Engineer: The target is a bacterial DUF4242 domain-containing protein: MAQDGLQTFVIERPIPGVGSFPLARKEGISRASNAAIAQMEGKVEWVHSYLTEVGTVCIYRATDEGQIADHAQLAGAPLGPITAVDRVLPD

The starting binder is a nanobody: QVQLVESGGGLVQAGDSLRLACAASGIVSSIYAMGWFRQAPGKEREYIARIRLSDGSTYYADSVKGRYTISRDNAKNTAYLQMNSLKPEDTANYYCAARTLYRYGGTYYPSEYWGQGTQVTVSS

Predicted complex (target, then binder):
């Protein structure tokens, strides 16, 4: 358990072509996600997302995997596998 | 793997109440949340209420907040939607949903299951 009670998760979201979306559409995705986070009382924190031609790979911190699933519903985002992060390889 | 059976729909008058039930069967241990959507003719599906099974926390859409209450009976794997002060605009097909997270190793795999729906019609 991290210092603030949040764990790190990797989330895969199938969104075909998202890496090639226009900037305005990418910004719309970010706004929807941030609006959902604001409703979640600090239980979910976005770290960053990687966009590919098949979807996103998102890094989030959350109190548990259920909060990740709730965030996806509130944001209208697709949800795929949620993987808890145990450790990060050192440099 | 999860089956959902809705009941309690019907025709009522404005101002009436109805109670919907959704019984879950199958591999119910993986369900982490149960909820309700509705869809009126010609409209998009609306997510209206959800209860998290672990702690009983709830969510309500603004359109129904204060009038609808979601609850569950853990022993029967059943979620309920109490609908009060019904209005004609609440007329819709109401669908129960169950959300599951299947854990394999360090990864949780989501799925969602839907019932066939139960019609609620509110006349003026």
């Amino acid at each position: 358990m991290a210092q603030d009670g949040l764990q790190t998760f990797v989330i895969e979201r199938p969104i075909p072509g998202v890496g090639s979306f226009p900037l305005a559409r990418k910004e719309g995705i970010s706004r929807a996600s941030n609006a959902a986070i604001a409703q979640m009382e600090g239980k979910v924190e976005w770290v960053h997302s990687y966009l590919t031609e098949v979807g996103t790979v998102c890094i989030y911190r959350a109190t548990d995997e259920g909060q990740i699933a709730d965030h996806a519903q509130l944001a209208g985002a697709p949800l795929g596998p949620i993987t808890a992060v145990d450790r990060v390889l050192p440099d | 793997q999860v089956q959902l059976v809705e009941s309690g729909g019907g025709l009522v008058q404005a101002g009436d109440s109805l109670r919907l039930a959704c019984a879950a069967s199958g591999i119910v241990s993986s369900i982490y949340a149960m909820g309700w959507f509705r869809q009126a003719p010609g409209k998009e599906r609306e997510y209206i209420a959800r209860i998290r099974l672990s702690d009983g926390s709830t969510y309500y859409a603004d359109s129904v907040k204060g009038r609808y209450t979601i609850s569950r009976d853990n022993a029967k794997n059943t979620a309920y939607l109490q609908m009060n002060s019904l209005k004609p605009e609440d007329t819709a097909n109401y669908y129960c949903a169950a959300r599951t997270l299947y854990r394999y190793g360090g990864t949780y795999y989501p799925s969602e299951y839907w019932g066939q729906g139960t019609q609620v019609t509110v006349s003026s």

Where do they meet?

Analyst: At a target helix and strand. Numbering each chain sequentially, binder Arg50 and Arg52 form salt bridges with Asp70 on the helix. In CDR3, Gly106 and Tyr108 make backbone hydrogen bonds with the strand's Ala84 and Ile82. All structures and outcomes here are computed, and none is confirmed by experiment.

Engineer: With that nanobody as the reference, is binding preserved, improved or reduced by threonine 107 to leucine?

Analyst: Predicted binding is greatly reduced. In CDR3, Thr107 rests against target Pro81 and hydrogen-bonds to Thr83. Leucine lacks the hydroxyl for that bond, but the mutant has no reliable pose to confirm this explanation.

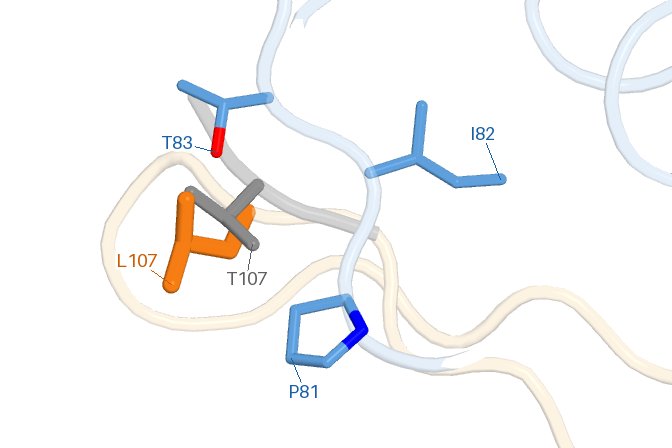
Threonine 107 to leucine, with the old side chain gray, the new one orange, and target Pro81, Ile82 and Thr83 blue. Only one of the repeated predictions is pictured each time, with dashes for its possible hydrogen bonds; the discussion ignores those that don't recur across predictions.

Engineer: What is the expected outcome of tyrosine 108 to arginine?

Analyst: Probably much weaker binding. Tyr108 lies against target Glu65 while its backbone pairs with Ile82. Arginine might seem a good partner for glutamate, yet the mutant cannot be placed confidently. The ring may help seat CDR3 along the strand.

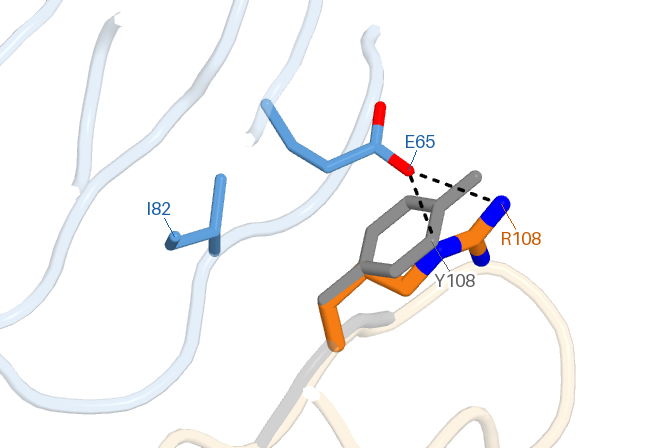
Tyrosine 108 to arginine, with target Glu65 and Ile82.

Engineer: Does serine 54 to aspartate lose or gain affinity?

Analyst: It gains a great deal of predicted affinity and becomes the reference. Ser54 in CDR2 has no consistent target contact, and the aspartate sits near target Asp64, a like charge. The contacts do not explain the gain.

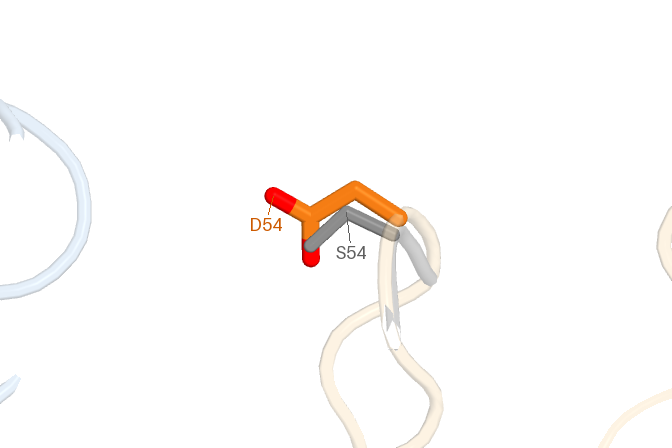
Serine 54 to aspartate, with no target residue near enough to draw.

Engineer: Does tyrosine 109 to arginine preserve, improve or reduce binding?

Analyst: It reduces modelled binding. This CDR3 tyrosine lies against target Pro81, which arginine only grazes. Proline's nonpolar ring probably prefers a hydrophobic neighbour to a flexible, charged one.

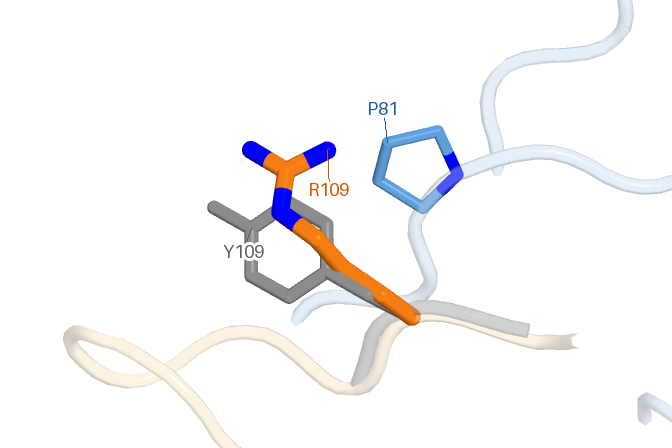
Tyrosine 109 to arginine, beside target Pro81.

Engineer: What should we expect from glutamate 112 to glutamine?

Analyst: Probably improved binding, so the reference takes on Gln112. Both versions of this CDR3 residue only brush target Gln73. Removing a negative charge near an acidic helix may help, though that is an inference.

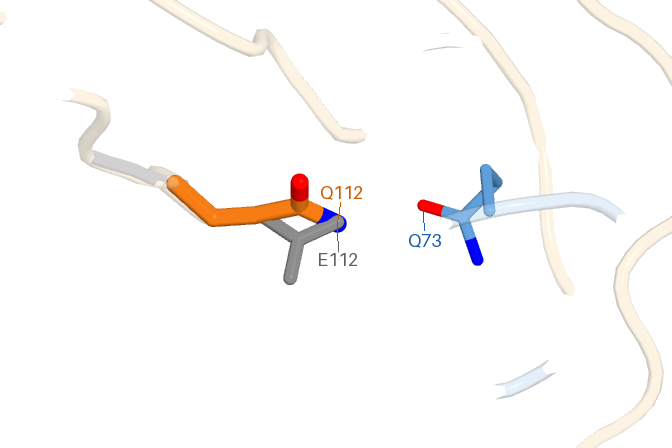
Glutamate 112 to glutamine, near target Gln73.

Engineer: Is affinity lost or gained with tyrosine 59 to tryptophan?

Analyst: Neither, in the prediction. Both rings at this CDR2 position contact target Leu74. Tryptophan adds a hydrogen bond to target Gln39 without evident benefit, so Tyr59 stays.

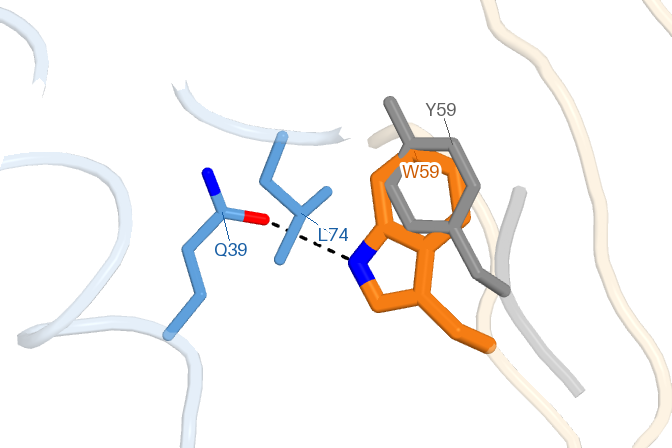
Tyrosine 59 to tryptophan, with target Gln39 and Leu74.

Engineer: Is binding preserved, improved or reduced following arginine 52 to glutamate?

Analyst: Sharply reduced, as computed. In the current reference, CDR2's Arg52 forms a salt bridge with target Asp64. Glutamate loses it and brings a negative charge near target Asp70, probably causing repulsion. Other contacts shift too, with binder Tyr32 losing its hold on target Gly66 and Asp70.

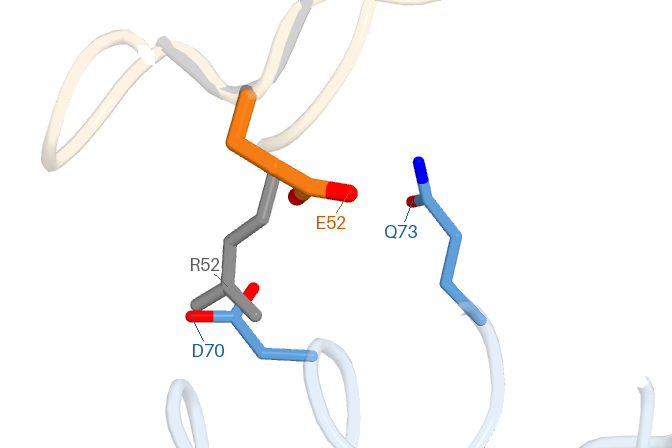
Arginine 52 to glutamate, with the old binder overlaid on the new pose beside target Asp70 and Gln73.

Engineer: What is the likely outcome of tyrosine 32 to histidine?

Analyst: Better predicted binding, and this mutant becomes the reference. Tyr32 in CDR1 touches target Gly66 and Ala69 and hydrogen-bonds to Asp70. Histidine keeps only the Gly66 contact, while binder Arg99 now reaches Ala69. The smaller ring may let neighbouring residues settle against the helix.

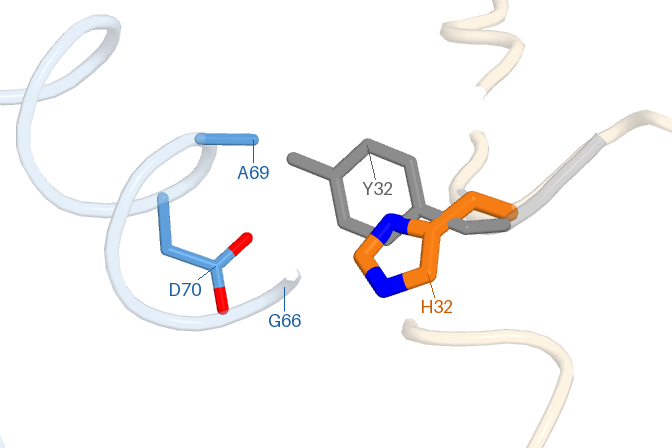
Tyrosine 32 to histidine, with target Gly66, Ala69 and Asp70.

Engineer: Does tyrosine 109 to isoleucine lose or gain affinity?

Analyst: Neither gain nor loss is predicted, so Tyr109 remains. Isoleucine maintains the packing against target Pro81. Set beside the arginine mutant, this suggests that the position needs nonpolar contact but not necessarily an aromatic ring.

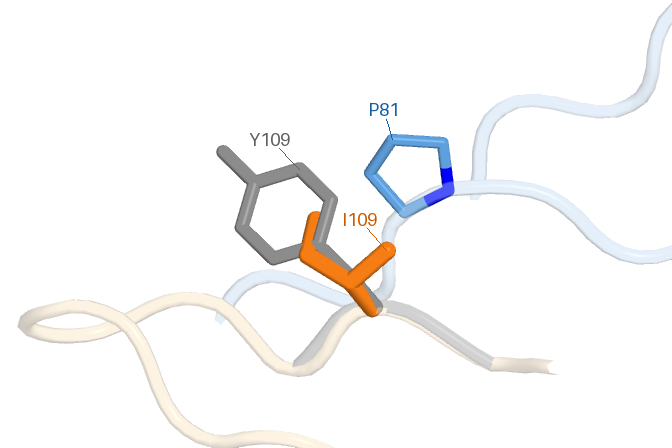
Tyrosine 109 to isoleucine, beside target Pro81.

Engineer: Does arginine 50 to serine preserve, improve or reduce binding?

Analyst: Modelled binding is preserved. This CDR2 replacement removes a salt bridge to target Asp70, and binder Arg52 loses its own bridge there. However, binder His32 gains hydrogen bonds to Asp70 and the target's Gly66 backbone, and binder Tyr59 now contacts Asp70, which may compensate. The reference keeps Arg50.

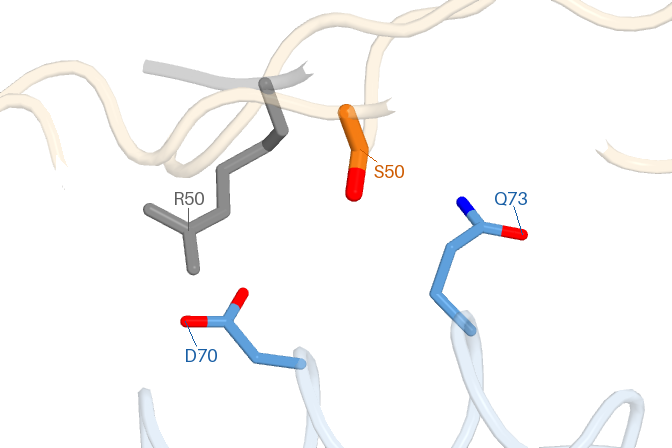
Arginine 50 to serine, with target Asp70 and Gln73.

Engineer: What is expected of arginine 99 to serine?

Analyst: Probably unchanged binding, and the reference stands. Arg99 in CDR3 lies against target Ala69 and forms a salt bridge with Asp70, whereas serine merely skims Gln73. Binder His32 again picks up hydrogen bonds to target Gly66 and Asp70, perhaps covering the loss.

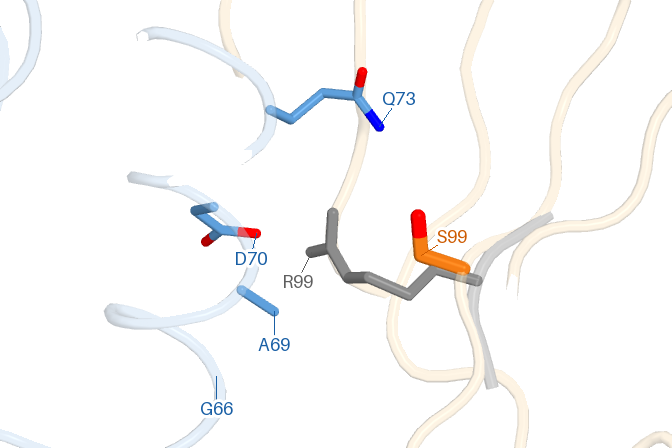
Arginine 99 to serine, with target Gly66, Ala69, Asp70 and Gln73.

Engineer: Is affinity gained or lost with arginine 52 to tyrosine?

Analyst: Predicted affinity falls steeply. In this reference, Arg52 pairs with target Asp64 and Asp70 and rests on Gly66. Tyrosine retains the Gly66 contact but cannot form salt bridges, and binder Gln112 loses a hydrogen bond it now makes to target Gln73. Even a neutral residue appears costly here.

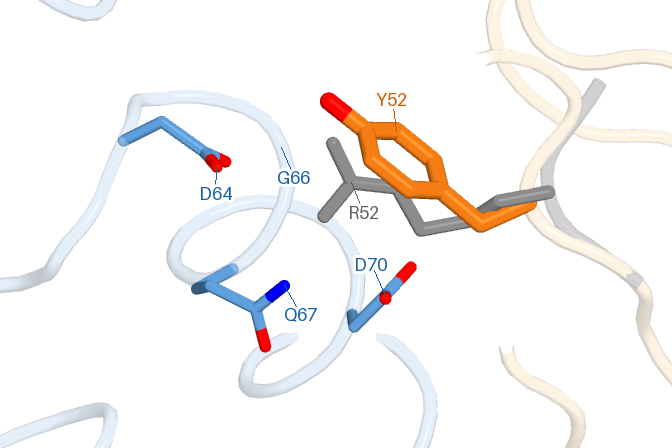
Arginine 52 to tyrosine, with target Asp64, Gly66, Gln67 and Asp70.

Engineer: Is binding preserved, improved or reduced by arginine 99 to leucine?

Analyst: Preserved, according to the prediction. Leucine trades the contacts with target Ala69 and Asp70 for packing against Gln73, and binder His32 gains the same hydrogen bonds as with serine. Arg99 stays, although its charge seems dispensable.

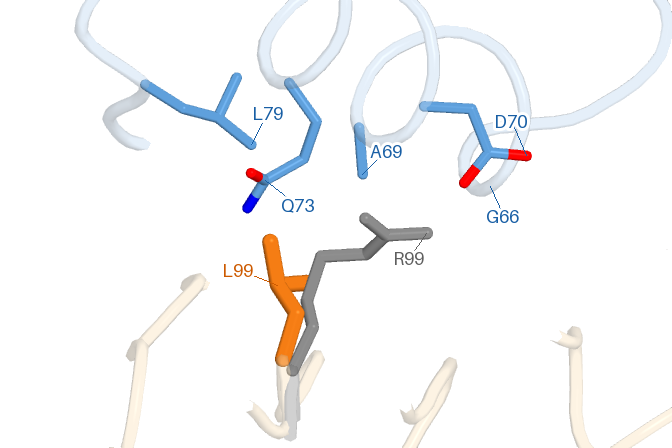
Arginine 99 to leucine, with target Gly66, Ala69, Asp70, Gln73 and Leu79.

Engineer: What is the expected outcome of arginine 52 to tryptophan?

Analyst: Probably far weaker binding. Tryptophan spreads over target Gly66, Gln67 and Asp70 and even hydrogen-bonds to Asp70, but arginine's salt bridges are gone. Together with the glutamate and tyrosine mutants, this suggests that bulk and hydrogen bonding cannot stand in for the positive charge.

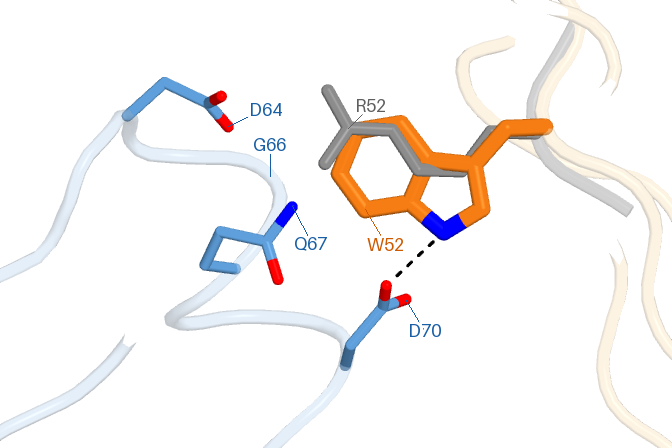
Arginine 52 to tryptophan, with target Asp64, Gly66, Gln67 and Asp70.

Engineer: Does threonine 107 to methionine lose or gain affinity?

Analyst: It loses predicted affinity. Methionine touches target Thr83 but gives up the hydrogen bond there and the contact with Pro81. Since leucine also fares poorly, a small side chain with a hydroxyl probably suits this stretch of strand.

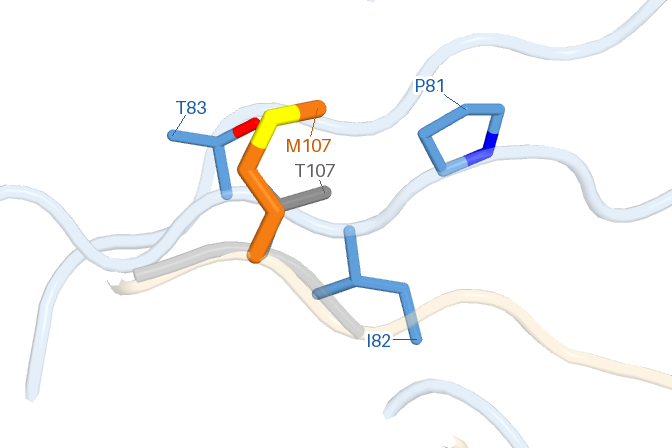
Threonine 107 to methionine, with target Pro81, Ile82 and Thr83.

Engineer: Does proline 110 to phenylalanine preserve, improve or reduce binding?

Analyst: Computed binding is preserved, so Pro110 stays. This CDR3 proline sits on target Leu79 and Gly80, while phenylalanine reaches Glu65, Ala69, Leu79 and Ile82. The wider contact brings no clear gain, possibly because the loop loses proline's rigidity.

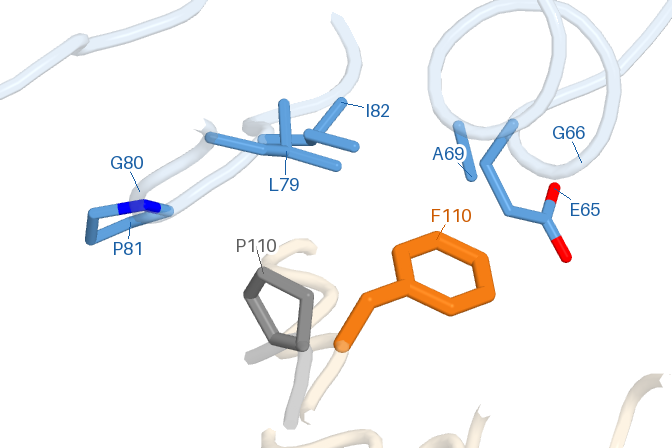
Proline 110 to phenylalanine, with target residues including Glu65, Ala69, Leu79, Gly80 and Ile82.

Engineer: Which design is best overall?

Analyst: The one combining serine 54 to aspartate, glutamate 112 to glutamine and tyrosine 32 to histidine. It has a confidently modelled interface and is predicted to bind far better than the start.

Its sequence is: QVQLVESGGGLVQAGDSLRLACAASGIVSSIHAMGWFRQAPGKEREYIARIRLDDGSTYYADSVKGRYTISRDNAKNTAYLQMNSLKPEDTANYYCAARTLYRYGGTYYPSQYWGQGTQVTVSS

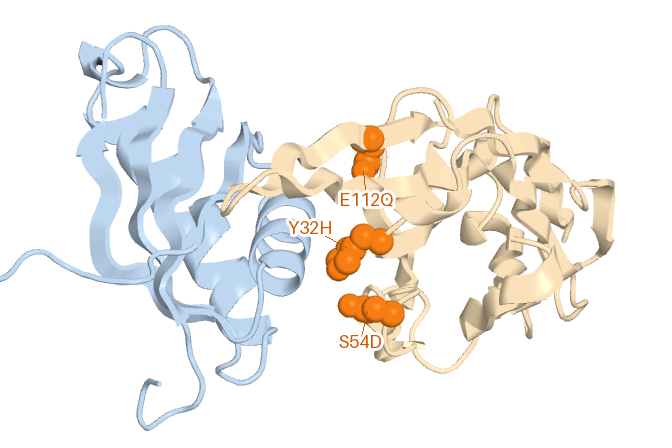
The whole final complex, with the target pale blue, the binder pale orange and the side chains that differ from the start as orange spheres.

Engineer: What does this target want from a binder?

Analyst: The predictions favor arginine at binder position 52, facing target Asp64 and Asp70. Along the target strand, they favor CDR3 backbone pairing, with a small hydroxyl-bearing residue at 107, tyrosine at 108 and a hydrophobic side chain at 109. They also prefer binder Asp54, His32 and a neutral Gln112, for less certain reasons. Binder positions 50, 59, 99 and 110 tolerate the individual replacements tried, and extra contacts alone promise no gain. The predictions argue against acidic or aromatic residues at 52, larger nonpolar ones at 107, and arginine at 108 or 109.